Side-chain requirements for a minibinder against a nuclear transport factor 2 family protein

This site on a nuclear transport factor 2 family protein from Burkholderia multivorans poses a problem of both shape and polarity. Glycine, alanine and proline make up much of it, interspersed with larger nonpolar, polar and acidic residues. A binder has to fit this surface while compensating for the water it displaces from side chains and exposed backbone.

Target sequence: MSIRTPAIDDIQAVLNHYVDAVLHGKADLVRPLFHPQALMSGYMNGHLVLGTPAPFLADVEHGPAQATLPHGYCARVLSIDVHGETATALLAEDRISVGQPDGSRIVVDIVDSFHLLHIKDRWLIVSKLFHHDPA

Starting minibinder, 75 residues: SNLPVTITEGDIKEIERILSKVPEDIKQQVLNTFRNPKVDSLGKIKIALAWAFIFLQDYPEIYKELEEFVKKISQ

Here is the predicted structure of the unmutated complex.
Amino acid sequence: MSIRTPAIDDIQAVLNHYVDAVLHGKADLVRPLFHPQALMSGYMNGHLVLGTPAPFLADVEHGPAQATLPHGYCARVLSIDVHGETATALLAEDRISVGQPDGSRIVVDIVDSFHLLHIKDRWLIVSKLFHHDPA
Amino acid sequence: SNLPVTITEGDIKEIERILSKVPEDIKQQVLNTFRNPKVDSLGKIKIALAWAFIFLQDYPEIYKELEEFVKKISQ
């Protein structure tokens, strides 16, 4: 039986807002979940990306909202692990349409890895690792 | 946004000129986005610029020139 804490509830809420924003294209609701200096890095179509949330945030704002697409996007929190003022979280996002650097889109099942910090009474995403290649 | 934007072959040539000092592999990554005919709206241009920012992190003056040009041709 897992012991639930206020930090876990708060991080769950951050991830719920993240999913809602992705689902409905609400960039103004997802942008503040990231620390201004947050990093976003991973692999897209076999290419290493060492970057920031800027392309992701632009895709949420200017690309298609997942709810408007026929793929049936759904998300599930796999884990939240809290260690003092730090946390890690894993979010499964199935059938998500993602924009590629070349302007194309693919539909994939992914697991995003988040690092979060508790800063001034908020849990903020400071890093997201991703892998967008098909399995 | 859904406002239509057309990137002409002349525009691509100017982008190539702006990127002339960038290593070839990075230059082609940036150019491929703007060559994609599906990049035909203001919103898609803004997504393309966000990716160009990532690829040109080591060339901030070149990114600034690219951004200014692309904003000019898109509005």

All structures and binding effects described here are computed predictions, and none is an experimental measurement. Each mutant is made from the template, meaning the best design so far, and is compared with it. The first template is the starting design, and mutations always refer to the binder.

(1) I47M and I54V alter the binder's third helix, where I47 rests against target A58, D59 and H62, and I54 against target G51, T52 and P55. The pair is predicted to weaken binding and is not kept. M47 loses target H62, and V54 loses target T52. Reduced packing is a plausible cause, although this mutant does not separate the two mutations.

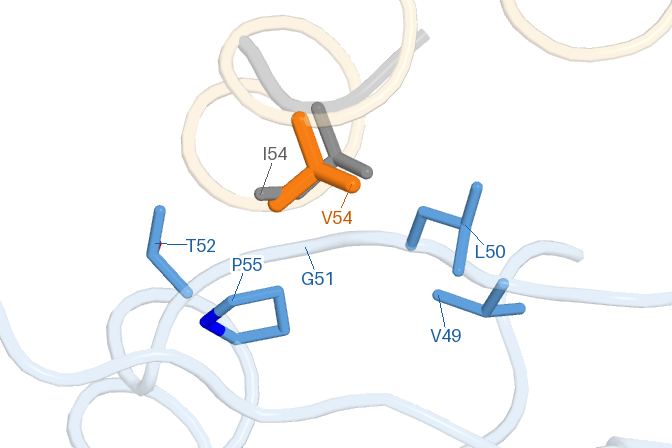
I54V with target V49, L50, G51, T52 and P55, showing the old side chain in gray, the new one in orange and target residues in blue. In every panel, a dashed line is a polar contact in that particular model; the text goes by what most predictions agree on, which may be fewer bonds.

(2) N36H is combined with F55Y. Binder N36, in a loop, hydrogen-bonds to the backbone of target D102, while F55 in helix 3 lies against target P101. The predicted effect is negative, and the template stands. H36 keeps the hydrogen bond and adds packing with D102, but Y55 only grazes P101. The added hydroxyl may suit the nonpolar proline ring poorly, though either mutation could be responsible.

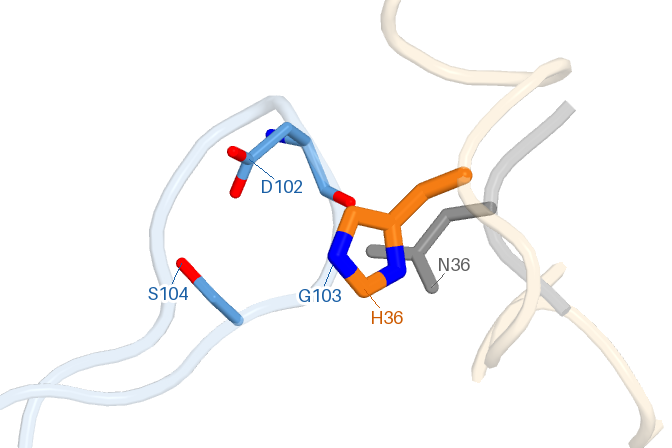
N36H beside target D102, G103 and S104.

(3) N36S alone shortens the loop residue that bonds to the backbone of target D102. Predicted binding is essentially unchanged, so the template retains N36. Serine makes the same hydrogen bond, which suggests that a small hydroxyl can stand in for the amide.

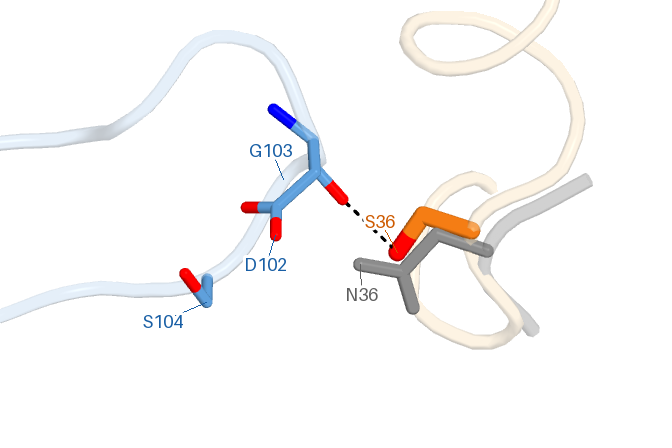
N36S beside target D102, G103 and S104.

(4) This mutant carries A50L and Q57E. Binder A50 in helix 3 sits against target A54 and P55, and binder Q57, in a loop, hydrogen-bonds to the backbone of target L50. The combination is predicted to diminish binding greatly and is discarded. No reliable bound arrangement emerges, so new contacts cannot be assigned. Leucine may crowd the target helix, and glutamate lacks the hydrogen-bond donor of glutamine.

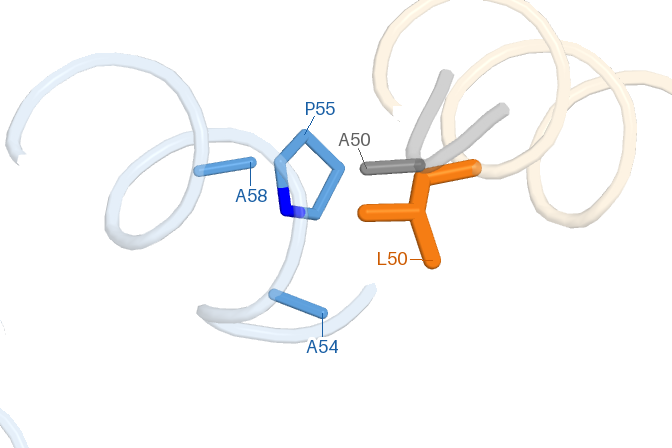
A50L with target A54, P55 and A58.

(5) A50R and F53Y both fall in helix 3, where A50 meets target A54 and P55 and F53 only brushes target T52. The predicted effect is strongly negative, and neither is retained. The binder cannot be placed with confidence. A long, charged arginine may not fit where a methyl group sat, but a contribution from Y53 is not excluded.

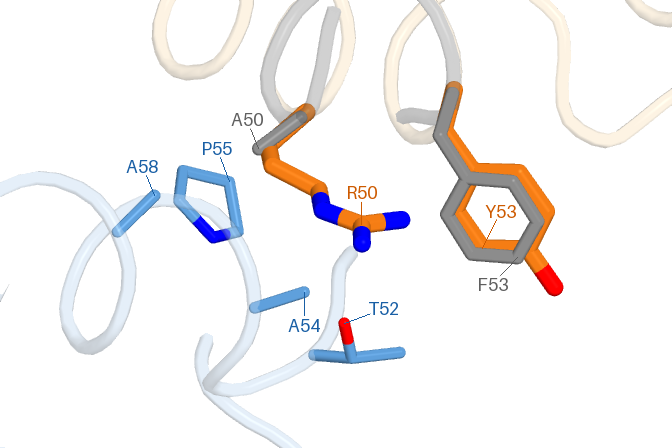
A50R and F53Y with target T52, A54, P55 and A58.

(6) A50I puts a branched hydrocarbon in place of the methyl group facing target A54 and P55. This single mutation is predicted to weaken binding severely, and alanine stays. The model finds no dependable complex. Since both residues are nonpolar, the likely problem is bulk: the binder and target helices appear to approach too closely for isoleucine.

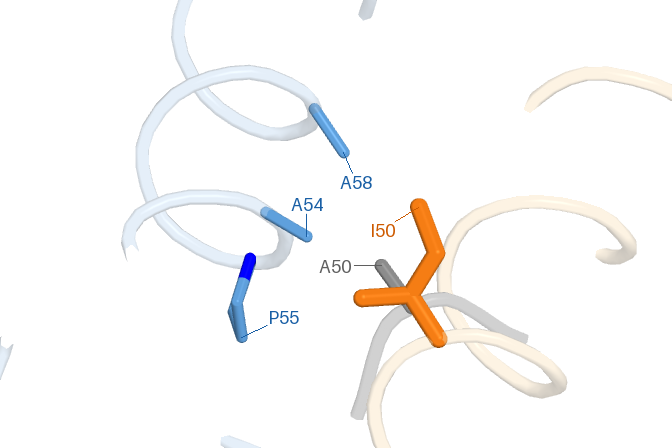
A50I with target A54, P55 and A58.

(7) W51F and I54L change two neighbors on one face of helix 3. W51 contacts target M44, P55 and P101, and I54 contacts target G51, T52 and P55. Together they are predicted to diminish binding, leaving the template as it is. F51 keeps the tryptophan's partners and adds target Q100, while L54 loses target T52. Elsewhere, binder A50 parts from target A54 and P55, and binder Q57 loses its bond to target L50. These losses suggest that the new shapes shift the seating of the helix.

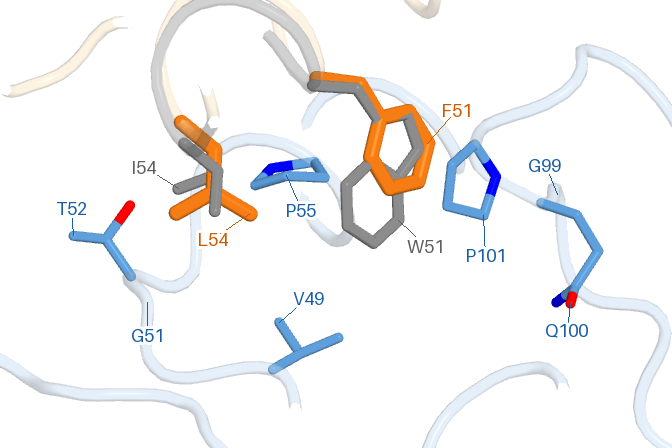
W51F and I54L with target V49, G51, T52, P55, G99, Q100 and P101.

(8) K46R accompanies A50L in helix 3. In the template, K46 lies along target H62, and A50 faces target A54 and P55. The predicted effect is large and negative, so both are dropped. There is no trustworthy geometry to inspect. Arginine preserves the positive charge, making crowding at binder position 50 the more likely explanation.

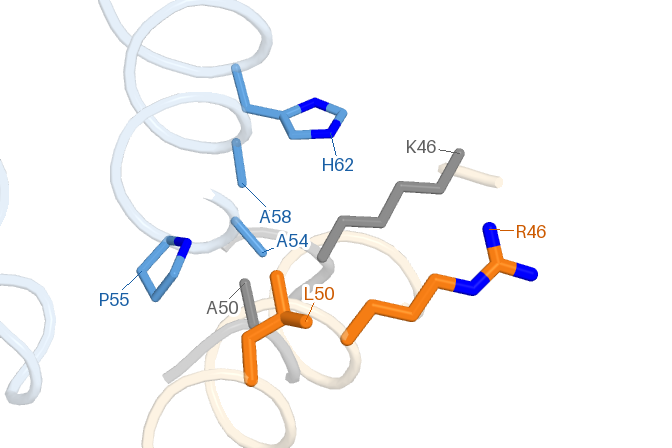
A50L and K46R with target A54, P55, A58 and H62.

(9) N32E in helix 2 is paired with V39I in the following loop. The original residues make only glancing contact, N32 with target D102 and V39 with target G103. The mutant is predicted to weaken binding and is set aside. E32 now presses against D102, I39 has no persistent target contact, and binder N36 loses its hydrogen bond to D102. Repulsion between glutamate and aspartate may contribute, though the mutations are not tested apart.

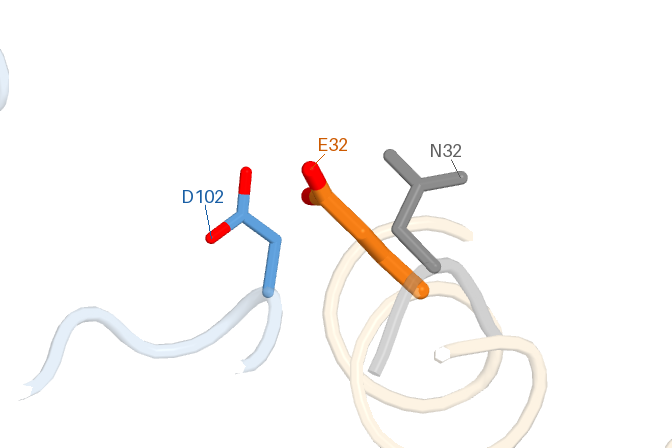
N32E beside target D102.

(10) N36Q lengthens the loop amide that bonds to the backbone of target D102, and I54V trims the helix 3 residue covering target G51, T52 and P55. The predicted effect is neutral, and the template is unchanged. Q36 merely skims target D102 and G103, and V54 again loses T52. Unless the mutations offset each other, neither lost contact seems essential, which points toward I47M as the costlier change in mutant 1.

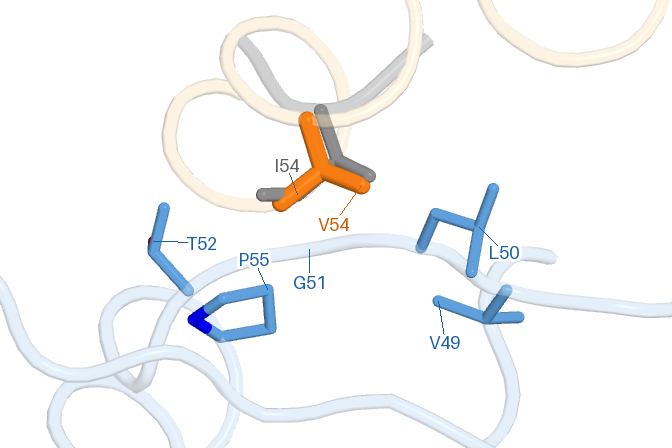
I54V with target V49, L50, G51, T52 and P55.

(11) I54H introduces a polar ring where isoleucine meets target G51, T52 and P55. Predicted binding stays about level, and the mutation is not adopted. H54 makes only light contact with target V49, L50, G51 and P55, and binder A50 loses its packing against target A54 and P55. Close hydrophobic contact at binder position 54 therefore appears dispensable.

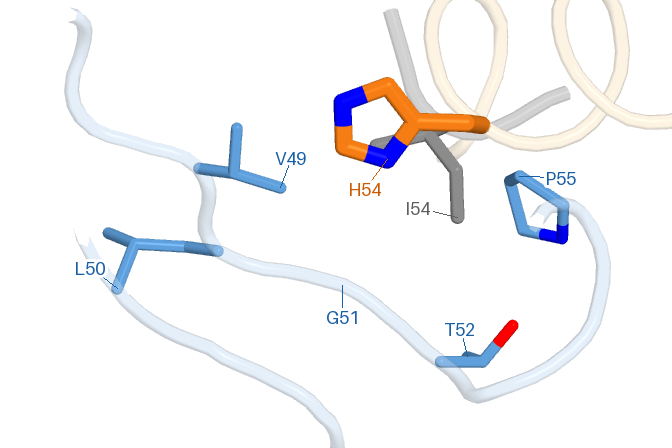
I54H with target V49, L50, G51, T52 and P55.

(12) A50L is made by itself, enlarging the residue next to target A54 and P55. It is predicted to diminish binding sharply and is rejected. No well-defined complex results. Leucine alone is thus enough to produce a loss like those of mutants 4 and 8, probably by holding the helices apart, and the separate effects of Q57E and K46R remain unknown.

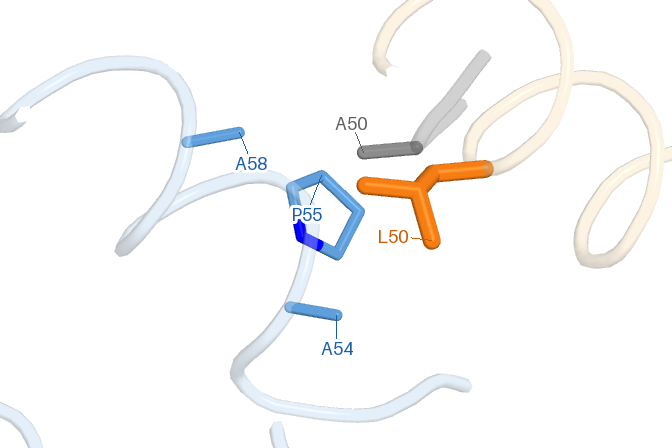
A50L facing target A54, P55 and A58.

(13) K46Q removes the charge from the helix 3 residue touching target H62, while A50I enlarges the one touching target A54 and P55. A strongly negative effect is predicted, and the template remains. The binder's placement is again uncertain. Because A50I does this alone, presumably through its bulk, the mutant says little about K46Q.

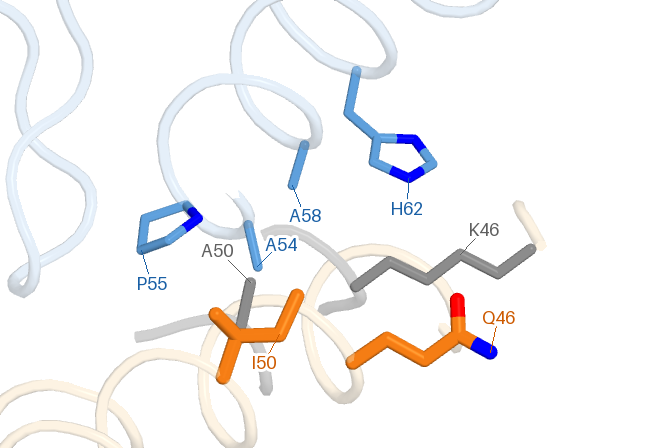
A50I and K46Q with target A54, P55, A58 and H62.

(14) W51M substitutes a flexible thioether for the helix 3 indole that spans target M44, P55 and P101. The mutation is predicted to weaken binding greatly, so tryptophan is kept. The model gives no convincing docked structure. A broad, rigid ring probably bridges the target's strand, helix and loop in a way that methionine cannot, consistent with phenylalanine preserving those contacts in mutant 7.

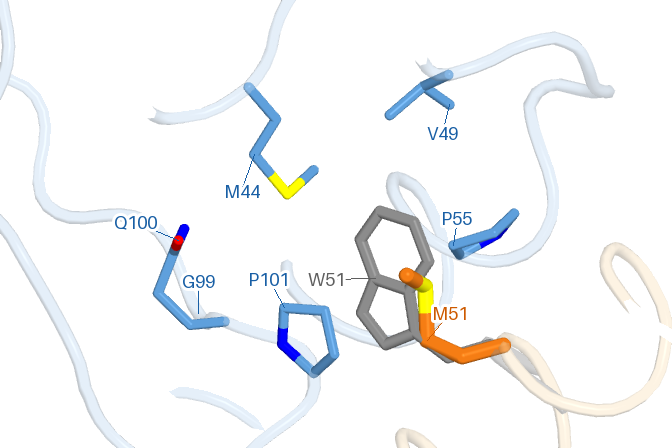
W51M with target M44, V49, P55, G99, Q100 and P101.

(15) G43Y adds an aromatic side chain at a point in helix 3 where glycine just reaches target H62. The predicted effect is strongly negative, and glycine is retained. No bound position can be assigned reliably. Tyrosine may simply have no room here, although one substitution cannot establish the size limit.

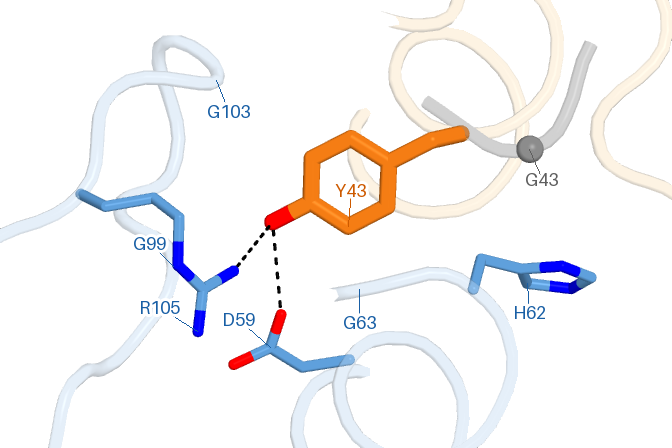
G43Y with target D59, H62, G63, G99, G103 and R105.

(16) I54N places a small amide where isoleucine contacts target G51, T52 and P55. It is predicted to strengthen binding, and this mutant becomes the template. N54 keeps all three partners and hydrogen-bonds to both the backbone and the side chain of T52. Binder A50 loses contact with target P55, and binder Q57 loses its bond to target L50. The new bonds appear to outweigh these losses. Histidine forms no such bonds and gives no predicted gain, so the amide's geometry probably matters more than polarity alone.

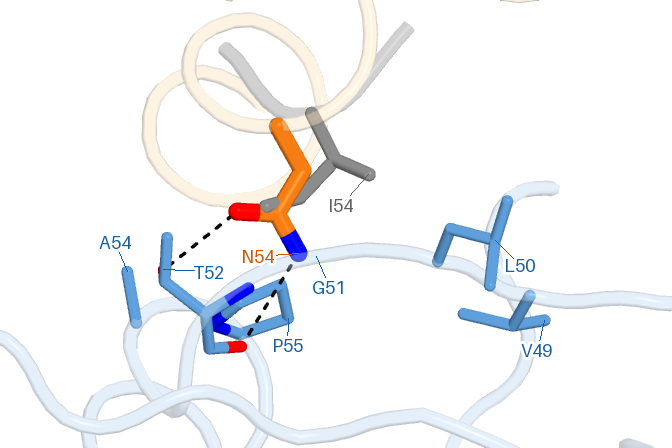
I54N with target V49, L50, G51, T52, A54 and P55.

(17) T33L and N36S are added to the template carrying N54. There, T33 in helix 2 rests on target P101, and N36 both contacts target D102 and bonds to its backbone. The pair is predicted to boost binding, and both are carried forward. L33 and S36 preserve those interactions. Binder K38 gains contact with target G103 and S104, binder W51 exchanges target Q100 for V49, and binder F55 leaves target P101. Leucine may better match the nonpolar proline, and serine may let the loop settle closer. N36S is neutral in mutant 3, which hints at a role for T33L, but that comparison uses a different template.

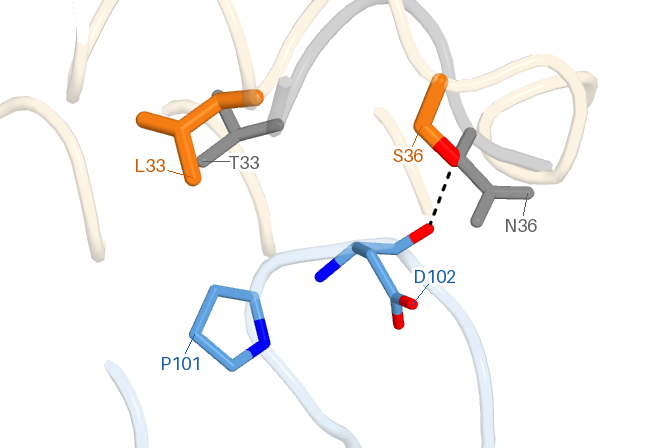
N36S and T33L with target P101 and D102.

The best design overall is mutant 17, which carries T33L, N36S and I54N. Together these mutations are predicted to strengthen binding greatly relative to the starting design, and the interface is modelled with confidence.

Final sequence: SNLPVTITEGDIKEIERILSKVPEDIKQQVLNLFRSPKVDSLGKIKIALAWAFNFLQDYPEIYKELEEFVKKISQ

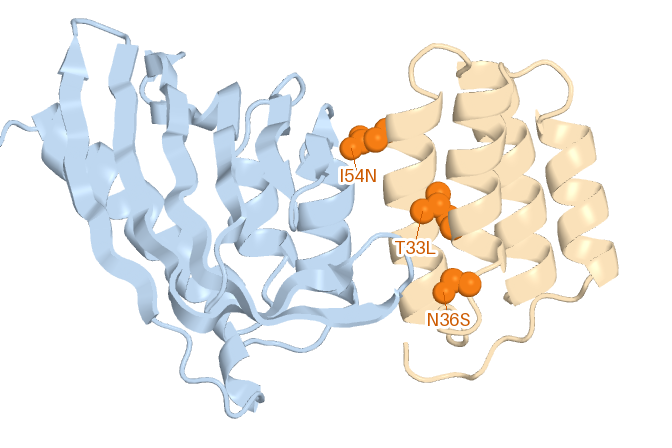
The whole final complex, with the target in pale blue, the binder in pale orange and the side chains that differ from the start as orange spheres.

The predictions favor an interface carried by binder helix 3. Position 50 needs a small side chain, alanine, against target A54. Position 51 favors a broad aromatic ring, with tryptophan reaching target M44, V49, P55 and P101. Position 54 does best with a compact amide that hydrogen-bonds to target T52. Binder I47 covers target A58, D59 and H62, and binder K46 also meets H62, although neither is varied in isolation. Along the target loop from P101 to S104, the favored combination on the binder is a nonpolar L33 and a small, hydrogen-bonding S36, with K38 adding contact.

The changes to avoid most, according to the predictions, are bulky residues at binder position 50, tyrosine in place of G43 and methionine in place of W51. Weaker evidence, from a paired mutation, argues against an acidic side chain beside target D102. Overall, the modelled site favors small residues where the helices meet, an aromatic ring between its prolines, and polar groups positioned to make hydrogen bonds.